# Editing a nanobody against a DUF982 domain-containing protein

The target is a DUF982 domain-containing protein, and the sequence used here may represent a single domain of it.

Target sequence: MPNTAAKLEPVVSTLAFFPLASRRDMVRGAAVTLDRLQGNDATIYWRATCRQLGAELLDLGCPEDVMRGEIMNFQDAVQMELMWLHRNEEARG

The site is largely helical and mixes hydrophobic side chains with polar and charged ones. The binder is a nanobody (VHH), whose framework carries three binding loops, CDR1, CDR2 and CDR3.

Starting nanobody: EVQLVESGGGVVQPGGSLRLSCAASGFTLSSYNLYWYRQAAGIERELIASITSSDYTRYVDSVKGRFTISRDNSENTMYLQMNSLRAEDTGLYYCAKNDRPAGGSLRWFRNPELVWGQGTLVTVSS

Here is the predicted structure of the unmutated complex.
């Protein structure tokens, strides 16, 4: 069974899925896309992306609590990637 | 009250080592993306190291191999181990955490407001 400290996540609730946050292709792809999009288009993209990834995890048999944790970790990884993409913002011409 | 307090700065010779600490209060450090920044006189703060809530680390090239970010969840404290220090490492060192937006707000997600410590001074000079 999955994932929260209050519910004690056994490592064993482990579905045979790679963590989304470890998928560097997906993390970087999402960060680059968010960096390029503007306004409402970025919001639509992000909401659709997270919804789709969540649904795919549920379809693979991931419990809902585990799926929510995976999406949160993915979001943190994408946020970190954006922080690094923008770290030299003033240097851009 | 959410607070970050840096310590461990000081004066050290080139080639020396220091370990900076960032003690957190008012929140659980392990749940957040965390950062070390530094600021030399006359320039903007520079992101130099980060650790995700999932313990993935990343470094700016100028410190890679010399600095190591880590955290100790039992002490609610983040660290920066700095080895092989150089004069250009002189500056104020800040720890920071991101504010995780409720409900997936893209504004905080893309340009998060960081919570900052007050800084600890590192001086590398002979």
């Amino acid at each position: 069974m999955p994932n929260t400290a209050a519910k004690l996540e056994p490592v064993v609730s482990t579905l045979a899925f790679f963590p989304l946050a470890s998928r560097r292709d997906m993390v970087r792809g999402a960060a680059v896309t968010l960096d390029r999009l503007q306004g409402n288009d970025a919001t639509i993209y992000w909401r659709a992306t997270c919804r789709q990834l969540g649904a795919e995890l549920l379809d693979l048999g991931c419990p809902e609590d585990v799926m929510r944790g995976e999406i949160m970790n993915f979001q943190d990884a994408v946020q970190m990637e954006l922080m690094w993409l923008h770290r030299n913002e003033e240097a851009r011409g | 009250e959410v607070q970050l307090v840096e310590s461990g700065g000081g004066v050290v010779q080139p080639g020396g080592s220091l370990r900076l600490s960032c003690a957190a209060s008012g929140f659980t450090l392990s749940s957040y993306n965390l950062y070390w920044y530094r600021q030399a006189a006359g320039i903007e703060r520079e992101l130099i190291a980060s650790i995700t809530s999932s313990d993935y680390t990343r470094y700016v090239d100028s410190v890679k191999g010399r600095f190591t970010i880590s955290r100790d969840n039992s002490e609610n404290t983040m660290y920066l181990q700095m080895n092989s220090l150089r004069a250009e490492d002189t500056g104020l060192y800040y720890c920071a955490k991101n504010d995780r937006p409720a409900g997936g707000s893209l504004r905080w997600f893309r340009n998060p407001e960081l919570v900052w410590g007050q800084g600890t001074l590192v001086t590398v000079s002979s």

Residues are numbered sequentially along each chain, without an antibody numbering scheme. The target's site includes Asp76, Gln79, Met80, Met83 and Trp84 along one helical stretch, together with Leu34, Ala42, Thr43 and Trp46.

All structures are computed, as is every verdict on whether an edit strengthens, weakens or maintains binding; none is measured. Each mutant is made from and compared with the current lead, the best design up to that point.

## 1. Position 59

Isoleucine in place of Tyr59, in CDR2, is predicted to be harmless. Both side chains only graze the target's Trp84, which suggests that the aromatic ring contributes little to the interface. The starting design remains the current lead.

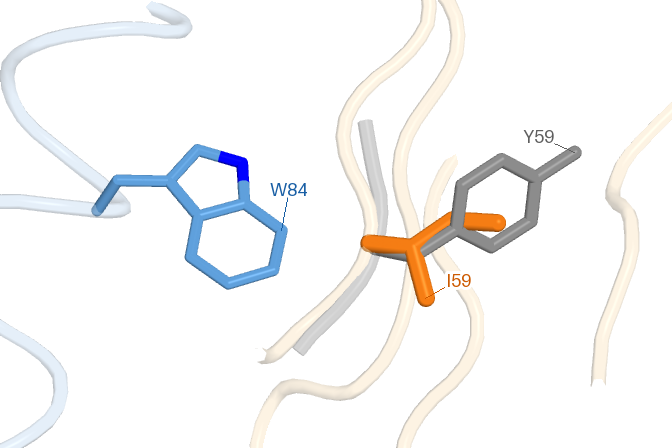
Isoleucine (orange) in place of Tyr59 (gray), with the target's Trp84 in blue. The close-ups each come from a single predicted structure, whose polar contacts are dashed; the text counts only contacts that most of the models share.

## 2. Position 114

Phenylalanine in place of Leu114, in CDR3, is expected to leave affinity about the same. The ring rests against the target's Met83 as the leucine does, apparently trading one suitable nonpolar partner for another. The edit is not kept.

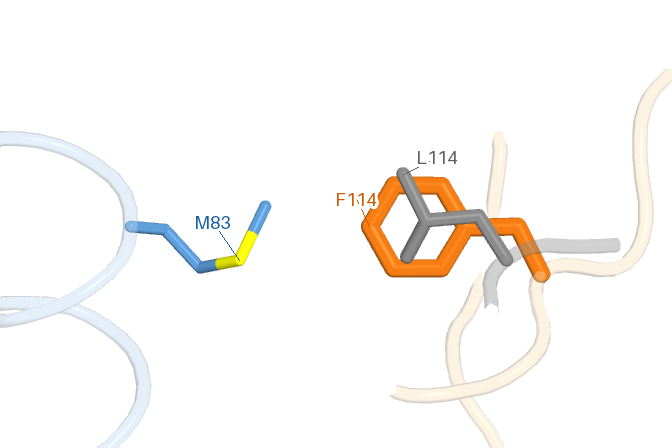
Phenylalanine in place of Leu114, with the target's Met83.

## 3. Positions 33, 59 and 110

The mutant with aspartate in place of Asn33, alanine in place of Tyr59 and histidine in place of Arg110 is expected to be a weaker binder. Position 33 loses its hydrogen bonds to the target's Gln79 and Asp76 backbone. His110 bonds to the target's backbone at Leu37 but no longer at Leu34, while position 59 stays peripheral.

The pose shifts, and the binder's Ser53 and Arg100 also let go of the target's Asp76. Repulsion between that residue and the new aspartate is plausible, although no edit is isolated. None is kept.

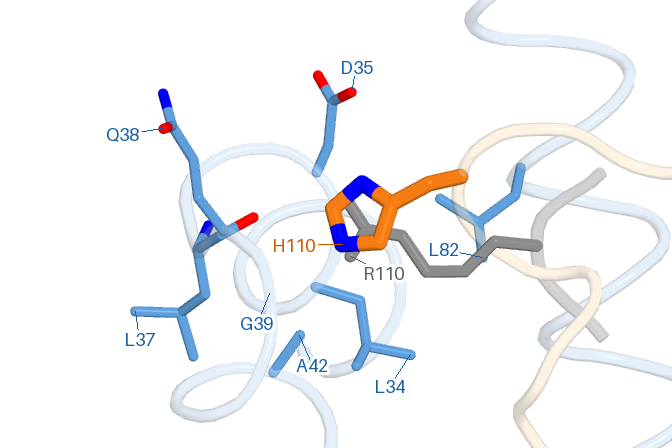
Histidine in place of Arg110, with target residues including Leu34, Asp35 and Leu37.

## 4. Position 54

Tyrosine in place of Ser54, in CDR2, is expected to enhance affinity. Serine scarcely reaches the target's Asn73, whereas tyrosine lies against the target's Ala21, Asn73 and Ala77. The small alanines probably leave room for a broad ring to cover additional surface, outweighing the loss of a few CDR3 contacts. This mutant becomes the current lead.

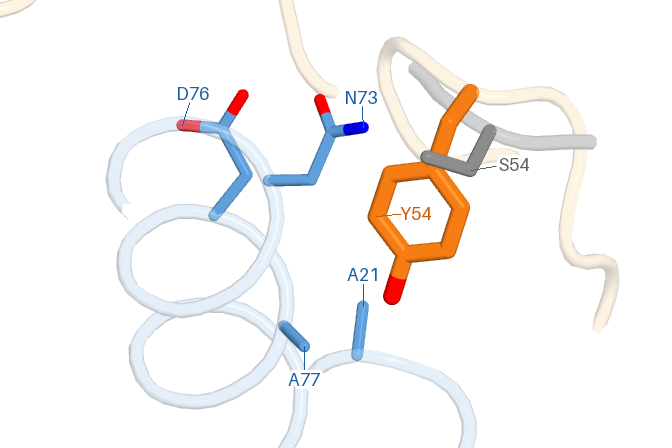
Tyrosine in place of Ser54, with the target's Ala21, Asn73, Asp76 and Ala77.

## 5. Position 109

With leucine in place of Phe109, in CDR3, predicted binding is essentially unchanged. Phenylalanine contacts the target's Leu34, Trp46 and Leu82; leucine retains Trp46 and meets Gln79. The binder's Leu106 now reaches the target's Leu34, and its Tyr35 hydrogen-bonds to the target's Gln79, perhaps compensating for the smaller side chain. The current lead stands.

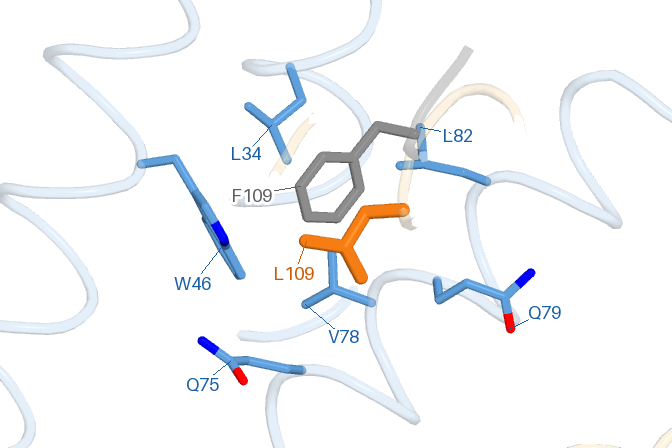
Leucine in place of Phe109, with target residues including Leu34, Trp46, Gln79 and Leu82.

## 6. Position 100

Glutamine in place of Arg100, also in CDR3, is predicted to be harmless. A salt bridge to the target's Asp76 gives way to a glancing contact with the target's Gln79. The bridge seems to add little net stability, as is common when charged groups can interact with water instead. Arg100 is retained.

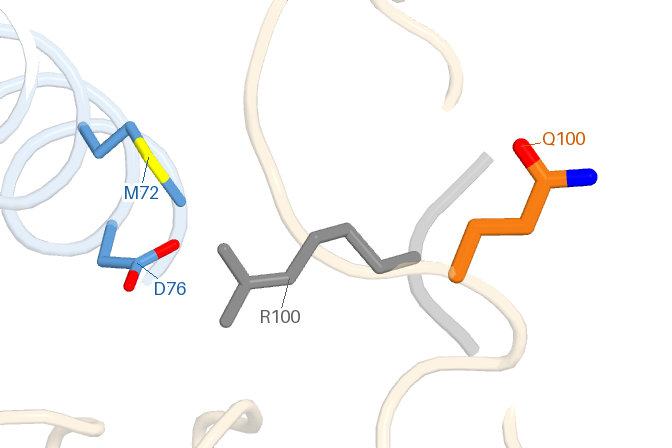
Glutamine in place of Arg100, with the target's Met72 and Asp76.

## 7. Positions 54, 108 and 109

Serine in place of Tyr54, proline in place of Trp108 and leucine in place of Phe109 are together expected to preserve affinity. Ser54 gives up the tyrosine's packing, while CDR3 engages differently in a shifted pose. Trp108 lies against the target's Gln75 and Gln79; proline adds the target's Leu34, Trp46 and Val78.

The backbone hydrogen bond to the target's Gln79 passes from binder position 108 to 109, and the binder's Arg107 gains contacts with the target's Ala42, Thr43 and Trp46. Gains in one loop may offset losses in the other. The current lead is unchanged.

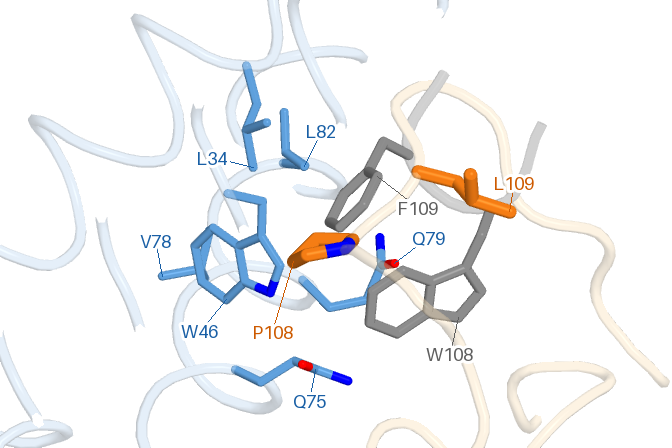
Proline in place of Trp108 and leucine in place of Phe109, with the old binder overlaid on the new pose and target residues including Leu34, Trp46 and Gln79.

## 8. Position 114

Tyrosine in place of Leu114 is expected to reduce affinity sharply. Contact with the target's Met83 persists, but the binder's Tyr54 loses its packing against the target's Ala77, as does the binder's Trp108 against the target's Gln75 and Gln79. Since phenylalanine is tolerated here in the starting design, the added hydroxyl may be poorly accommodated, though the local contacts do not show why. The edit is discarded.

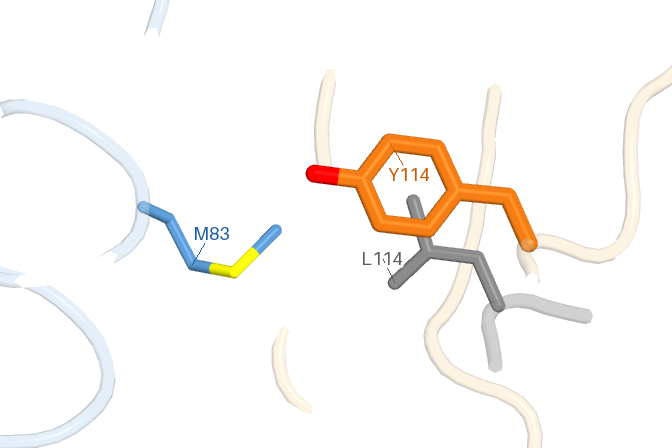
Tyrosine in place of Leu114, with the target's Met83.

## 9. Position 53

Glutamine in place of Ser53, in CDR2, is predicted to be very harmful. Serine hydrogen-bonds to the target's Asp76, whereas the longer glutamine bonds to the target's Asn73. The pose moves, and the binder's Tyr54 and Val60 lose their packing against the target's Ala77 and Trp84, respectively. A short polar side chain appears to suit the spacing here, and Ser53 stays.

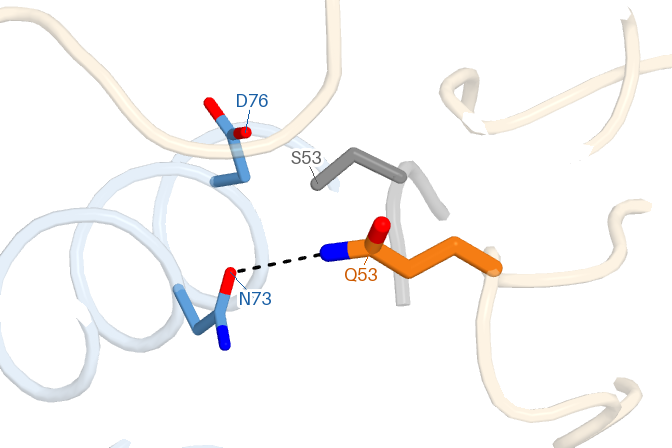
Glutamine in place of Ser53, with the target's Asn73 and Asp76.

## 10. Positions 50, 108 and 112

Phenylalanine in place of Ser50, threonine in place of Trp108 and leucine in place of Pro112 give a mutant expected to be a far weaker binder. Phe50 adds contact with the target's Met83 but cannot make serine's hydrogen bond to the target's Trp84. Thr108 and Leu112 have no stable partners, whereas their predecessors together cover the target's Gln75, Gln79 and Met83.

The pose also changes. Crowding at position 50 and the lost CDR3 contacts could each contribute, and all three edits are dropped.

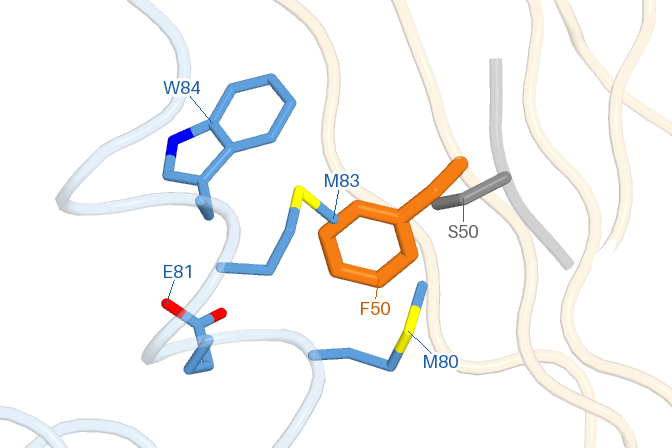
Phenylalanine in place of Ser50, with the target's Met80, Glu81, Met83 and Trp84.

## 11. Position 114

Isoleucine in place of Leu114 is predicted to be harmless. It sits against the target's Met83 just as leucine does, with no contact changes elsewhere. Together with the phenylalanine and tyrosine mutants, this suggests that nonpolar character matters more here than exact shape. The current lead keeps leucine.

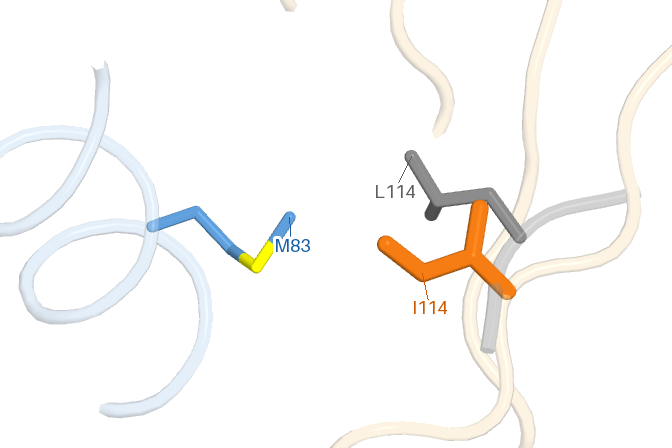
Isoleucine in place of Leu114, with the target's Met83.

## 12. Positions 33, 56 and 58

Combining threonine in place of Asn33, asparagine in place of Tyr56 and threonine in place of Arg58 is expected to reduce affinity greatly. Thr33 lacks the hydrogen bond to the target's Asp76 backbone, and Asn56 only brushes the target's Arg24, against which the tyrosine rests.

Thr58 avoids the arginine's like-charge approach to the target's Arg24 but forfeits a salt bridge with the target's Glu81. Each edit removes an interaction, so the cost cannot be assigned to one. None is carried forward.

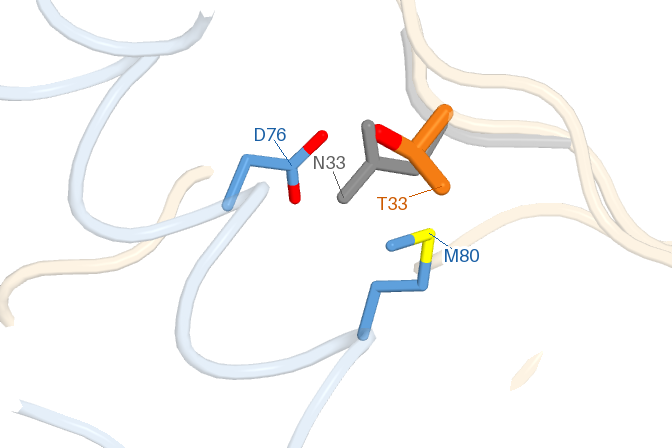
Threonine in place of Asn33, with the target's Asp76 and Met80 and the old binder overlaid on the new pose.

## 13. Positions 108, 109 and 110

Proline in place of Trp108, leucine in place of Phe109 and lysine in place of Arg110 are jointly predicted to be helpful. As in mutant 7, Pro108 nestles among the target's Leu34, Trp46, Gln75, Val78 and Gln79, a partly hydrophobic patch that plausibly suits its compact ring. The Leu109 backbone bonds to the target's Gln79, and the binder's Arg107 engages the target's Ala42, Thr43 and Trp46.

Lys110 hydrogen-bonds to the target's backbone at Asp35 instead of Leu37, and lies against the target's Asp35 and His86. This mutant differs from mutant 7 at both 54 and 110, so lysine alone cannot be credited. All three edits enter the current lead.

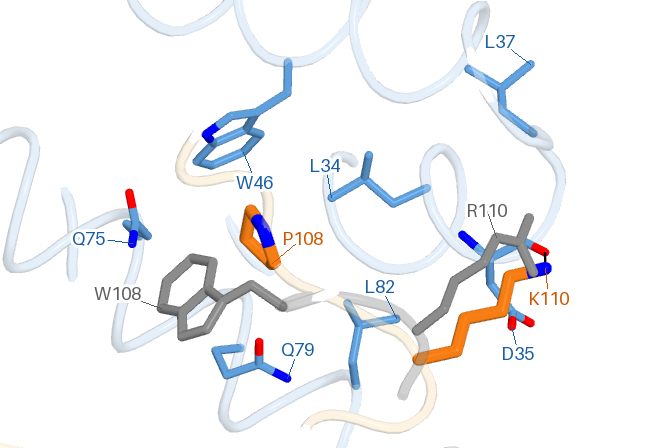
Proline in place of Trp108 and lysine in place of Arg110, with the old binder overlaid on the new pose and target residues including Leu34, Asp35, Trp46 and Gln79.

## 14. Positions 52, 98 and 108

With methionine in place of Thr52, leucine in place of Asn98 and tyrosine in place of Pro108, the nanobody is expected to be a much weaker binder. Met52 extends its packing from the target's Met80 to Asp76 and Ala77, and Leu98 closes on the target's Gln79. Tyr108, however, keeps only a faint touch of that glutamine from the whole patch that proline occupies.

In the altered pose, the binder's Ser53 and Arg107 lose hydrogen bonds to the target's Asp76 and Thr43, respectively. Added bulk may unseat the loops, though which edit matters most is unresolved. The mutant is set aside.

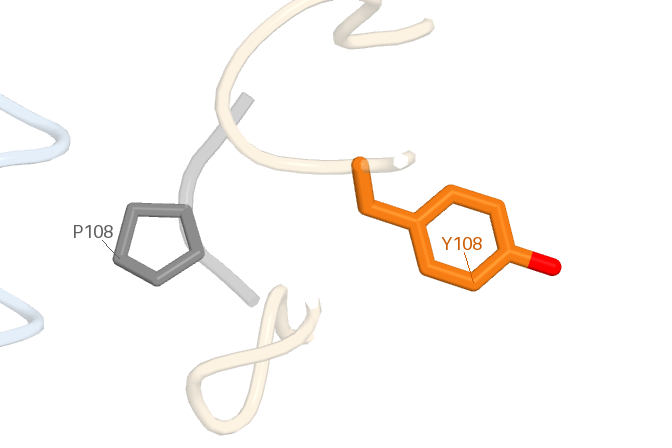
Tyrosine in place of Pro108, with the old binder overlaid on the new pose and no target residue near enough to draw.

## 15. Positions 33, 34 and 54

Tryptophan in place of Asn33, phenylalanine in place of the binder's Leu34 and valine in place of Tyr54 are predicted to be very harmful together. Trp33 reaches the target's Ala77 but gives up the bond to the target's Asp76 backbone. Val54 loses the tyrosine's contacts with the target's Ala21 and Asn73, and position 34, already marginal, has no lasting target contact. The lost bond and packing are both likely contributors. The current lead stands.

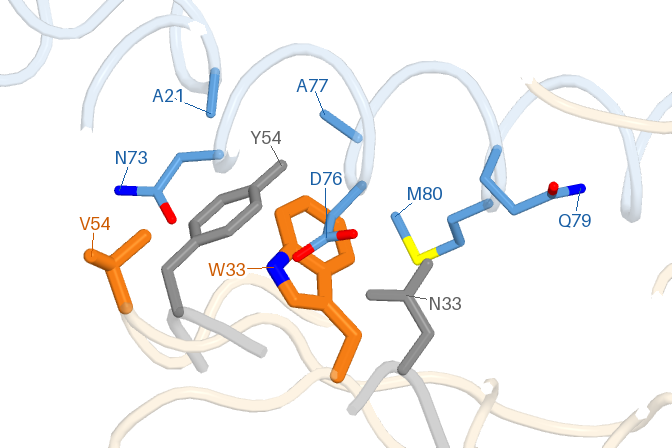
Tryptophan in place of Asn33 and valine in place of Tyr54, with target residues including Ala21, Asn73, Asp76 and Met80.

## 16. Position 55

Glycine in place of Asp55, in CDR2, is expected to enhance affinity. Neither residue touches the target consistently, so contacts do not explain the gain. Glycine might ease a backbone turn beside the binder's Tyr54, or removing a negative charge might help near an acidic part of the target. This mutant becomes the current lead.

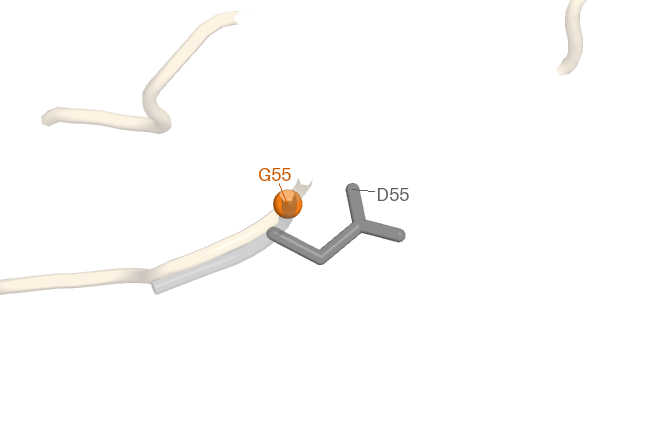
Glycine in place of Asp55, with no target residue near enough to draw.

## 17. Position 54

Serine in place of Tyr54, now on its own, is predicted to be harmful. Packing against the target's Ala21, Asn73 and Ala77 dwindles to light contact with the first two. The binder's Tyr56 picks up the target's Ala21, apparently without making up the loss. The result agrees with mutant 4 and supports the idea that opposing effects cancel in mutant 7. Tyr54 is retained.

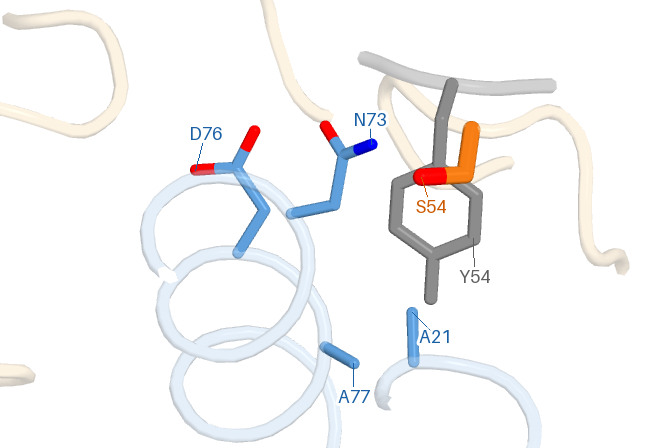
Serine in place of Tyr54, with the target's Ala21, Asn73, Asp76 and Ala77.

## 18. Positions 33, 51 and 106

Methionine in place of Asn33, leucine in place of Ile51 and phenylalanine in place of Leu106 are expected to reduce affinity. Met33 adds packing against the target's Gln79 but lacks the bond to the target's Asp76 backbone. Position 51 remains peripheral, and the Phe106 backbone gains a hydrogen bond to the target's Gln75.

Other CDR3 backbone bonds also appear, while the binder's Tyr54 and Arg107 lose contacts with the target's Ala77 and Gly39, respectively. The missing bond at position 33 is again a possible cause, though not an isolated one. The edits are not kept.

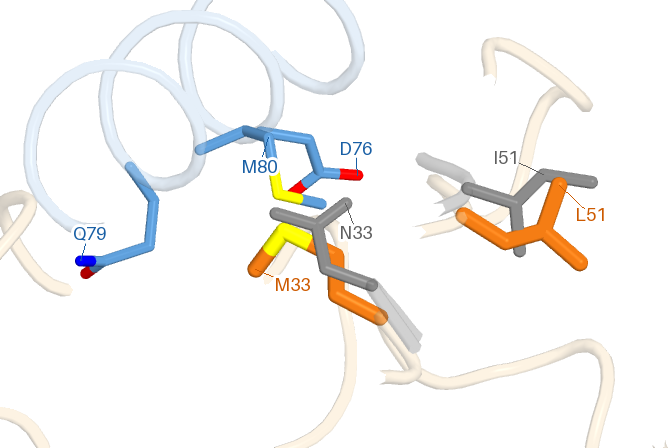
Methionine in place of Asn33 and leucine in place of Ile51, with the target's Asp76, Gln79 and Met80.

## The final design and what the predictions favor

The best design overall is mutant 16, which is expected to be a far stronger binder than the starting nanobody. It carries Tyr54, Gly55, Pro108, Leu109 and Lys110.

Final sequence: EVQLVESGGGVVQPGGSLRLSCAASGFTLSSYNLYWYRQAAGIERELIASITSYGYTRYVDSVKGRFTISRDNSENTMYLQMNSLRAEDTGLYYCAKNDRPAGGSLRPLKNPELVWGQGTLVTVSS

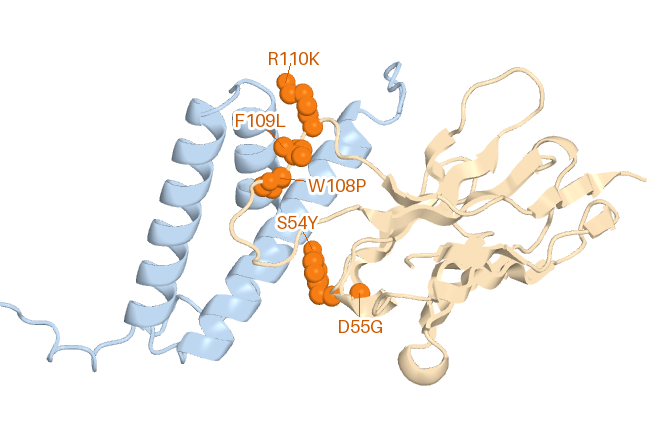
The whole final complex, with the target in pale blue, the binder in pale orange and side chains that differ from the start as orange spheres.

The predictions favor a binder that covers the target's Met80, Met83 and Trp84, here through the nanobody's Tyr35, Leu47, Ser50, Thr52, Val60, Pro112 and Leu114. Binder position 114 accepts leucine, isoleucine or phenylalanine. Around this largely hydrophobic center, short polar side chains supply hydrogen bonds: the binder's Asn33 and Ser53 to the target's Asp76, and its Ser50 to the target's Trp84. The binder's Arg58 adds a salt bridge to the target's Glu81. Among these polar residues only Ser53 is tested alone, although every mutant lacking Asn33 is predicted to bind more weakly.

In CDR2, the models prefer tyrosine at 54, covering the target's Ala21, Asn73 and Ala77, followed by glycine at 55. In CDR3, they prefer Pro108, Leu109 and Lys110 as a set, which places proline against the target's Leu34, Trp46 and Val78 and brings the binder's Arg107 into the interface. The binder's Tyr59 and Arg100 appear less important.

The predictions argue against tyrosine at binder position 114, glutamine at 53 and serine at 54, and against combinations that gain packing through larger side chains while giving up the hydrogen bonds of the binder's Asn33, Ser50 or Ser53.